# Substitutions in a nanobody designed against ZnuC

The target was ZnuC from Actinomycetes, the ATP-binding protein of the high-affinity zinc uptake system. All structures and binding outcomes described here were computed, and none was measured in an experiment.

Target sequence: MSIALRARNLSVTYGPVQALDGVDIDVHYGRIHALIGTNGSGKSTLFKTLMGQLEPNSGRVDLTDHSPGSVAYVPQTEAVDWNFPIRVKDVVACGRRAGRWGRWWGGLGSKDTAIVEEALERTGLTPYRNRQIGRLSGGQKKRTFVARGLAQQTRVLLLDEPFAGVDATSQRHMTDLLRSISAEGTAVLVSTHDLARLSELADEVTLLNRSVIAHGSVDDVLQPDKLLAAFGDGAA

Starting nanobody: QLQLVESGGGLVQAGGSLRLSCTASGSVSAMGWFRQGPGKEREFVAVIGWDSGNTYYVDSVKGRFTISRDNAKNTLYLQMNSLKSEDTAVYYCAALSREPPPEVYWGKGTRVTVSS

Modelled complex:
Amino acid sequence: MSIALRARNLSVTYGPVQALDGVDIDVHYGRIHALIGTNGSGKSTLFKTLMGQLEPNSGRVDLTDHSPGSVAYVPQTEAVDWNFPIRVKDVVACGRRAGRWGRWWGGLGSKDTAIVEEALERTGLTPYRNRQIGRLSGGQKKRTFVARGLAQQTRVLLLDEPFAGVDATSQRHMTDLLRSISAEGTAVLVSTHDLARLSELADEVTLLNRSVIAHGSVDDVLQPDKLLAAFGDGAA
Amino acid sequence: QLQLVESGGGLVQAGGSLRLSCTASGSVSAMGWFRQGPGKEREFVAVIGWDSGNTYYVDSVKGRFTISRDNAKNTLYLQMNSLKSEDTAVYYCAALSREPPPEVYWGKGTRVTVSS
């Protein structure tokens, strides 16, 4: 599997706070890469930088596929709390218009509609298609944005804490969904603080605490020295 | 050599509480708890950065277990509330030495048994 997204020597400083320090990460097509760390470890900063929402102080991000809509983002639950009366199917349909904003009159054809319906079915959202997104459970809200990414036919899927605040059944559903998506060749980068799920979820792991503390297979990263170092208060 | 001495294990009924302690003989940069249940691999439970006090927990113990430290006594604690039978394990204290290169040191473990 080839590299979908590559970051090299990413450093980000917010005034006196260094949020990222020389971060290297490769995200491969057809694999799930887990990004692990505490709050304050730089996970959100890294996602923002990879998406191009934040300019790094040094380093670079390279995407293999530069086309509009090649990257889709699934935000944290807190970012999805909408009072706006938008239906699930409408959010998902926005994936067919990624990078096509000025062509609204061209509309969605029968192929686009079929793609949206398949995305709803794969994510278990077909019964909820006409429901306002604000009335969904946390797990259903998160799956709505995954469905939008599926409708977008994205090459890279970035998920920020998709397991946080949802019940065990929804967590299993998300895990199975992400495995299915990666098996089709999509590059997946998922942040989580849940170490217990990693072995069934991830093909590789990066343990982050401003810098990369460890990278490798789940078994390699979960070694006690790696875990303690990630939360230690610095080196000599 | 850094030495770690655990205490506080024992037998407790489900829903009960225990507090584990671990005293380190030398300077540490982080300490944590790992556990090994019957027939299982050793697993991470919780960690605390020694100076910062930043903590991290495995999800299965979040809200029930509290890791803390007393820097003056060089002692790590684990307050375990709402205990479940699945928490039955030998609990190991682990510490990362402060001197470079950092090394991990282990206690001998303390047994916690949760009966229904």
């Amino acid at each position: 599997m080839s590299i979908a997204l590559r970051a090299r020597n990413l450093s980000v400083t917010y005034g006196p706070v260094q949020a990222l320090d020389g971060v290297d990460i490769d995200v491969h097509y057809g694999r799930i890469h887990a990004l692990i760390g505490t709050n304050g470890s730089g996970k959100s900063t890294l996602f923002k930088t990879l998406m191009g929402q934040l300019e790094p102080n040094s380093g670079r991000v390279d995407l293999t596929d530069h086309s509009p809509g090649s990257v889709a983002y699934v935000p944290q639950t807190e970012a999805v709390d909408w009072n706006f009366p938008i239906r699930v199917k409408d959010v998902v349909a926005c994936g067919r218009r990624a990078g096509r904003w000025g062509r609204w009159w061209g509309g969605l054809g029968s192929k686009d509609t079929a793609i949206v319906e398949e995305a709803l079915e794969r994510t278990g959202l077909t019964p909820y298609r006409n429901r306002q997104i604000g009335r969904l459970s946390g797990g259903q809200k998160k799956r709505t944005f995954v469905a939008r990414g599926l409708a977008q036919q994205t090459r890279v899927l970035l998920l920020d804490e998709p397991f946080a605040g949802v019940d065990a059944t929804s967590q299993r559903h998300m895990t199975d969904l992400l495995r299915s998506i990666s098996a089709e060749g999509t590059a997946v980068l998922v942040s989580t603080h849940d170490l217990a799920r990693l072995s069934e979820l991830a093909d590789e792991v990066t343990l982050l605490n401003r810098s990369v503390i460890a990278h490798g297979s789940v078994d390699d990263v979960l070694q006690p020295d790696k875990l303690l170092a990630a939360f230690g208060d610095g080196a000599a | 050599q850094l030495q770690l001495v655990e205490s506080g294990g024992g037998l407790v009924q489900a829903g009960g509480s225990l507090r584990l302690s671990c005293t380190a003989s030398g300077s540490v940069s982080a300490m944590g708890w790992f556990r090994q249940g019957p027939g299982k691999e050793r697993e991470f439970v919780a960690v605390i950065g020694w100076d910062s006090g930043n903590t991290y927990y495995v999800d299965s113990v979040k809200g029930r277990f509290t890791i803390s430290r007393d820097n003056a006594k060089n002692t790590l604690y684990l307050q375990m509330n709402s205990l479940k039978s699945e928490d039955t394990a030998v609990y190991y204290c682990a510490a990362l030495s402060r001197e470079p290169p950092p090394e991990v040191y282990w206690g001998k473990g303390t047994r916690v048994t949760v009966s229904s």

Residues are numbered sequentially along each chain, not by an antibody scheme. The starting nanobody sat against a helix near the target's C-terminus and the neighbouring loops. Its Phe34, Phe44, Val47, Leu96, Val104 and Trp106 covered a largely nonpolar target surface that included Pro224, Leu227, Leu228 and Phe231. Binder residues Trp50, Asp51 and Ser52 hydrogen-bonded to the target's Asp233, while the binder's Tyr56, Asp59 and Lys62 met the target loop running from His193 to Leu195.

Step 1. G49A, D51Y and Y56G were made together. The binder's Gly49 had grazed target Phe231 and Asp233, and its Asp51 had hydrogen-bonded through the backbone to Asp233 despite their like charges. Its Tyr56 had rested against target Thr38, His193, Leu195 and Phe231, with a hydrogen bond to the His193 backbone. The modelled interaction got stronger, and this variant became the working design. Tyr51 kept the backbone bond and lay along target Asp233, Gly234 and Ala235, while Ala49 and Gly56 made only faint contact. The nanobody also shifted, bringing its Ser29, Ala30 and Asn54 against target Gly232, Phe231 and Thr38, respectively. Its Asp59 left the like-charged target Asp194, and its Leu96 left Ala229. Reduced repulsion between acids may have helped, but no single substitution could be credited.

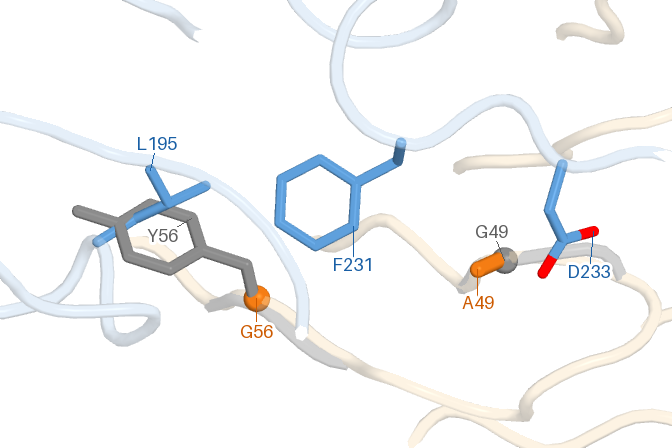
Y56G and G49A near target Leu195, Phe231 and Asp233, with the old binder laid onto the new pose, old side chains in gray, new ones in orange and target residues in blue. The close-ups each come from a single predicted structure, whose polar contacts are dashed; only those that persist from model to model count as bonds in the text.

Step 2. R98I replaced a binder arginine that only brushed the target's Ala235. The variant was predicted to bind far worse and was set aside. It could not be placed reliably on the target, and the arginine's slight contact did not explain so large a loss.

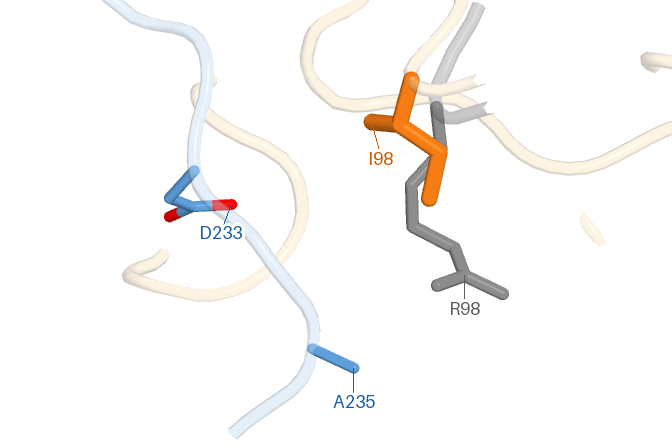
R98I near target Asp233 and Ala235, with the variant laid onto the earlier pose.

Step 3. S29Y changed the binder serine that lay against target Gly232 and shared a backbone-to-backbone hydrogen bond with Asp233. The modelled interaction became much weaker, so serine stayed. No dependable pose emerged. Tyrosine has the same backbone groups, but its ring may not have fitted where the two chains ran so close.

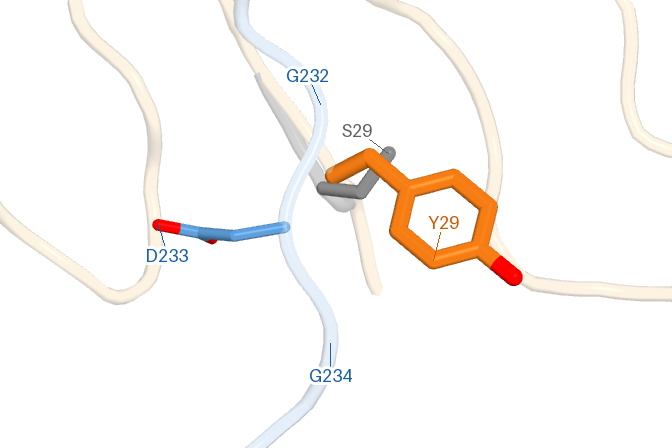
S29Y beside target Gly232, Asp233 and Gly234, superimposed on the earlier pose.

Step 4. M31V, Y51M and V104K were combined. The binder's Met31 had grazed target Leu228, its Tyr51 had lined Asp233 through Ala235, and its Val104 had pressed against Asp225 and Leu228. The set was predicted to be severely damaging and was dropped, with the binding geometry unresolved. Losing the aromatic ring or putting a charge beside a leucine could have hurt, though the three effects were not separated.

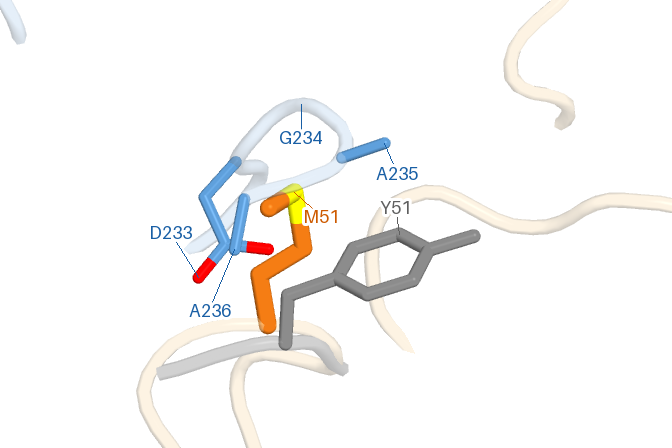
Y51M with target Asp233 through Ala236, overlaid on the earlier pose.

Step 5. V47A, A49W and N54S came next. The binder's Val47 had leaned on target Phe231, its Ala49 had lightly touched Phe231 and Asp233, and its Asn54 had met Thr38. Predicted binding was far worse, and the working design was retained. Without a trustworthy pose, the cause remained a guess: tryptophan may have crowded the interface, or the two shorter side chains may have given up useful contact.

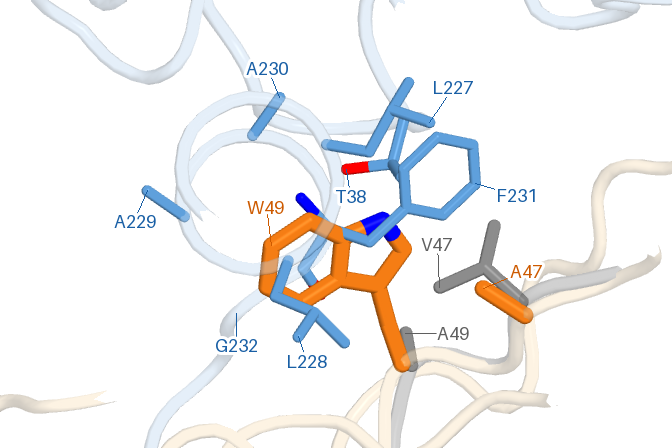
A49W and V47A on the earlier pose, with target Thr38 and Leu227 through Gly232.

Step 6. A95Y put a large aromatic residue in place of a binder alanine that just reached target Leu228. The modelled interaction weakened sharply, and alanine was kept. The variant had no well-defined position on the target, perhaps because there was too little room for a ring.

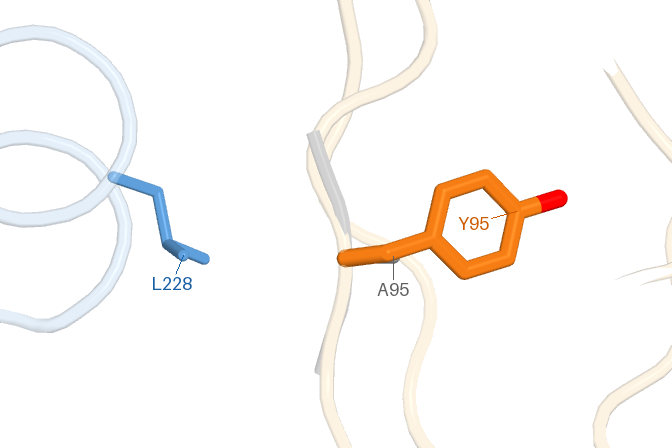
A95Y next to target Leu228.

Step 7. A49Y, T55F and A95Y introduced aromatic rings at three binder positions with marginal contacts. Ala49 had skimmed target Phe231 and Asp233, Thr55 had skimmed target His193 and Phe231, and Ala95 had been near target Leu228. This variant was predicted to bind much worse and was discarded, having yielded no convincing complex. Because A95Y alone had caused a large loss, the step said little about the other two substitutions.

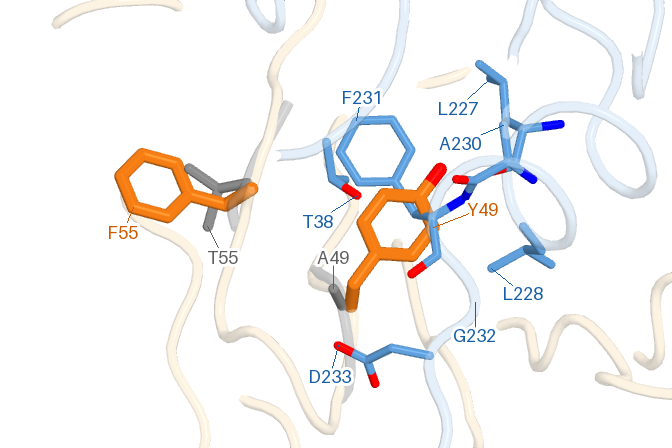
A49Y and T55F laid onto the earlier pose, among target residues including Thr38, Leu228, Phe231 and Asp233.

Step 8. S29L placed an aliphatic side chain where the binder's serine adjoined target Gly232 and bonded to the Asp233 backbone. It was predicted to be highly damaging and was not carried forward. The pose was again uncertain. Leucine and tyrosine faring alike suggested that this position needed serine's small size, or possibly its closely held hydroxyl.

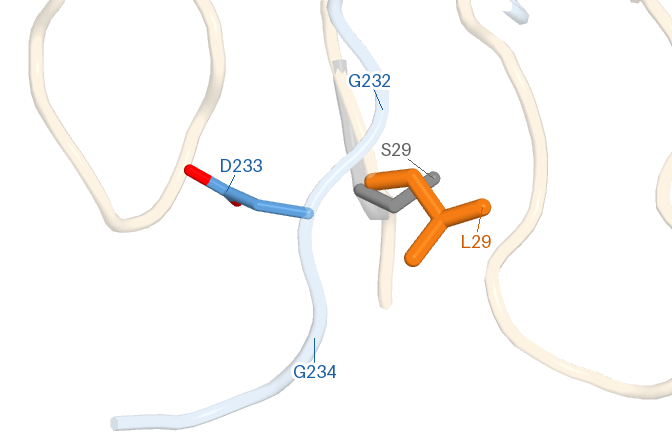
S29L beside target Gly232, Asp233 and Gly234, shown on the earlier pose.

Step 9. M31W enlarged the binder methionine that made glancing contact with target Leu228. The modelled interaction got far weaker, leaving the working design as it was. No reliable arrangement was found. A rigid indole may have been unable to occupy the space of a flexible methionine.

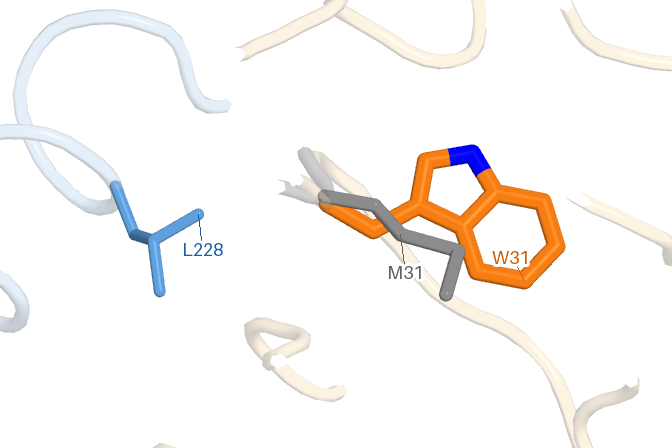
M31W near target Leu228.

Step 10. M31I exchanged the same methionine, at the fringe of target Leu228, for a branched residue of similar size. Binding was predicted to be much worse, so methionine remained. The complex could not be modelled with confidence, and bulk alone did not explain the loss. Together with the tryptophan and valine variants, this hinted that an unbranched, flexible chain mattered, possibly for the nanobody's own packing.

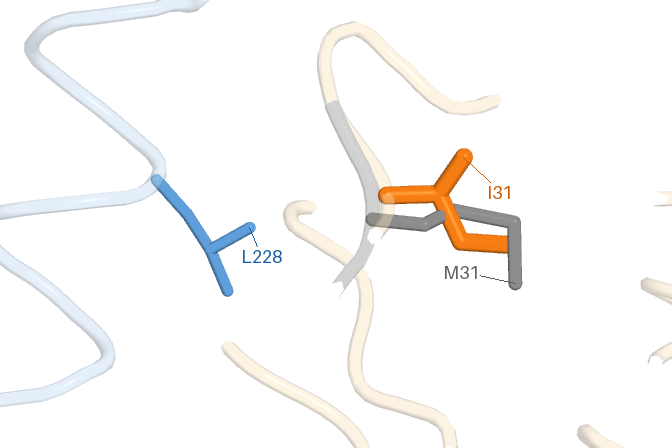
M31I near target Leu228.

Step 11. A30G removed the binder methyl group that nestled against target Leu228 and Phe231. The substitution was predicted to be very damaging and was rejected. No clear binding mode remained. Glycine probably gave up nonpolar contact, and it may also have loosened the backbone beside the binder's Ser29.

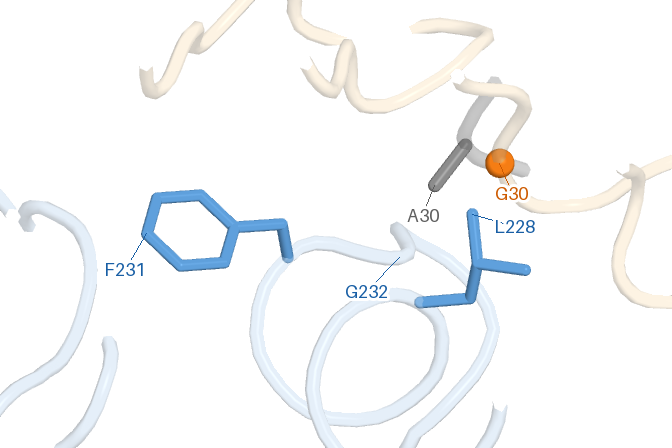
A30G with target Leu228, Phe231 and Gly232.

Step 12. V47I added one carbon to a binder valine that, in the working design, rested on target Phe231. The variant was predicted to bind better and became the new working design. Ile47 kept that contact and also reached target Leu227 and Leu228. It likely filled the space against the nonpolar helix more completely while preserving valine's branching close to the backbone.

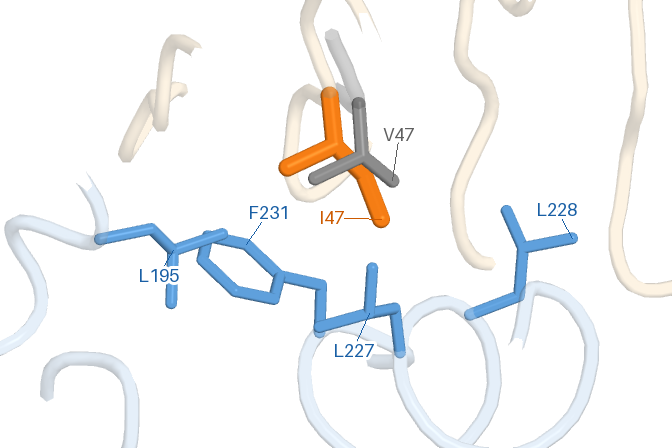
V47I among target Leu195, Leu227, Leu228 and Phe231.

Step 13. S29R, G32D and I47L were applied together. The binder's Ser29 had lain against target Gly232 and Asp233, its Gly32 had grazed Leu228, and its Ile47 had covered Leu227, Leu228 and Phe231. The modelled interaction weakened greatly, and none of the three was kept. There was no credible pose to inspect. Arginine fitted the pattern of larger residues faring poorly at position 29, but an acid near the nonpolar helix or altered branching at position 47 could also have contributed.

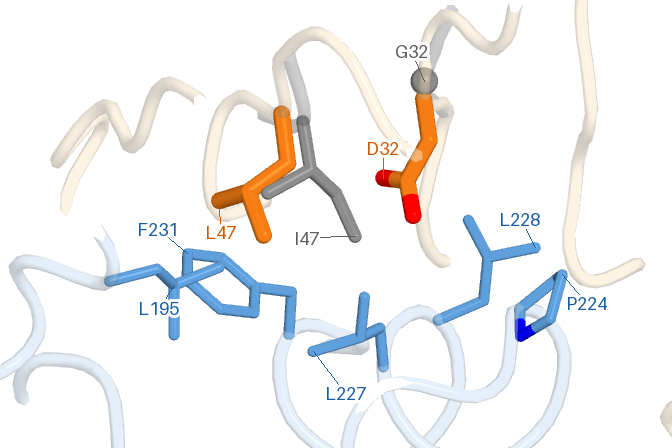
I47L and G32D superimposed on the earlier pose, with target Leu195, Pro224, Leu227, Leu228 and Phe231.

Step 14. N54Q lengthened the binder side chain that touched target Thr38 and hydrogen-bonded to the backbone of Asn39. The substitution was predicted to be advantageous and joined the working design. Gln54 retained both interactions and also settled against Asn39. The extra methylene probably let the same amide chemistry fit this loop more closely.

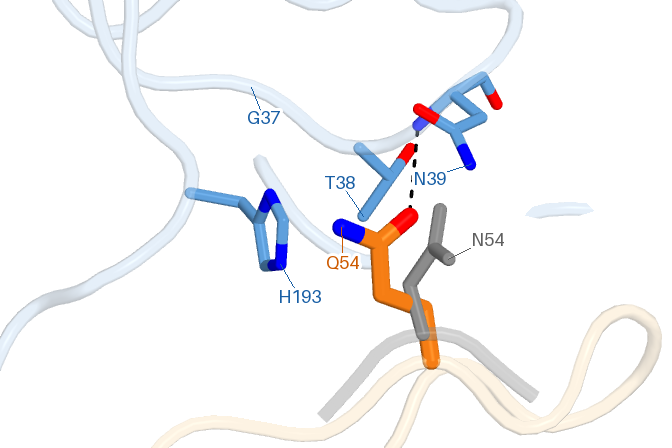
N54Q with target Gly37, Thr38, Asn39 and His193.

The best design overall carried V47I, G49A, D51Y, N54Q and Y56G. It was predicted to bind far better than the starting nanobody, and its interface was modelled with confidence.

Final nanobody: QLQLVESGGGLVQAGGSLRLSCTASGSVSAMGWFRQGPGKEREFVAIIAWYSGQTGYVDSVKGRFTISRDNAKNTLYLQMNSLKSEDTAVYYCAALSREPPPEVYWGKGTRVTVSS

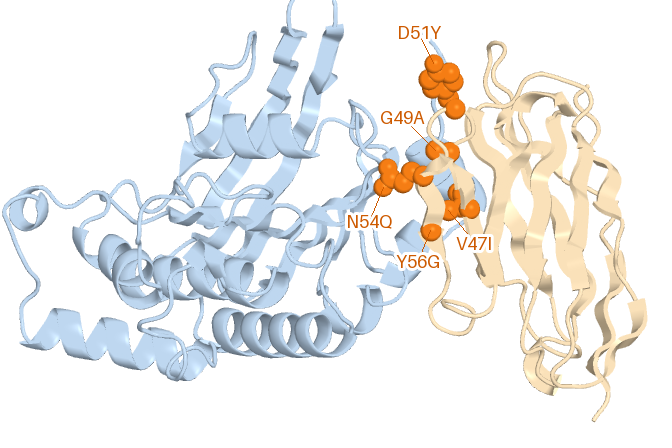
The whole final complex, with the target in pale blue, the binder in pale orange and the side chains that differ from the start as orange spheres.

The predictions favored a binder that covered the target's Pro224, Leu227, Leu228 and Phe231 with closely fitted nonpolar side chains. The binder's Ala30, Phe34, Phe44, Ile47, Ala49, Leu96, Val104 and Trp106 supplied that surface, and single substitutions supported isoleucine over valine at 47 and alanine over glycine at 30.

Around this patch, the predictions favored polar partners for the target's loops. Binder residues 29 and 50 to 52 held target Asp233, largely through backbone hydrogen bonds, and the long amide side chain of Gln54 engaged target Thr38 and Asn39. In the final model, the binder's Lys62 also formed a salt bridge with target Asp194. A neutral aromatic at 51, alanine at 49 and glycine at 56 were favored as a group.

The changes to avoid in the binder were enlarging Ser29 or Ala95, stripping the methyl from Ala30, and replacing Met31 or Arg98 with the residues tried. Acids facing target Asp194 or Asp233 were probably unhelpful too. Faint contact was a poor guide to which positions were free to change, and both predicted gains from single substitutions came from adding one carbon to a side chain whose chemistry already suited the target.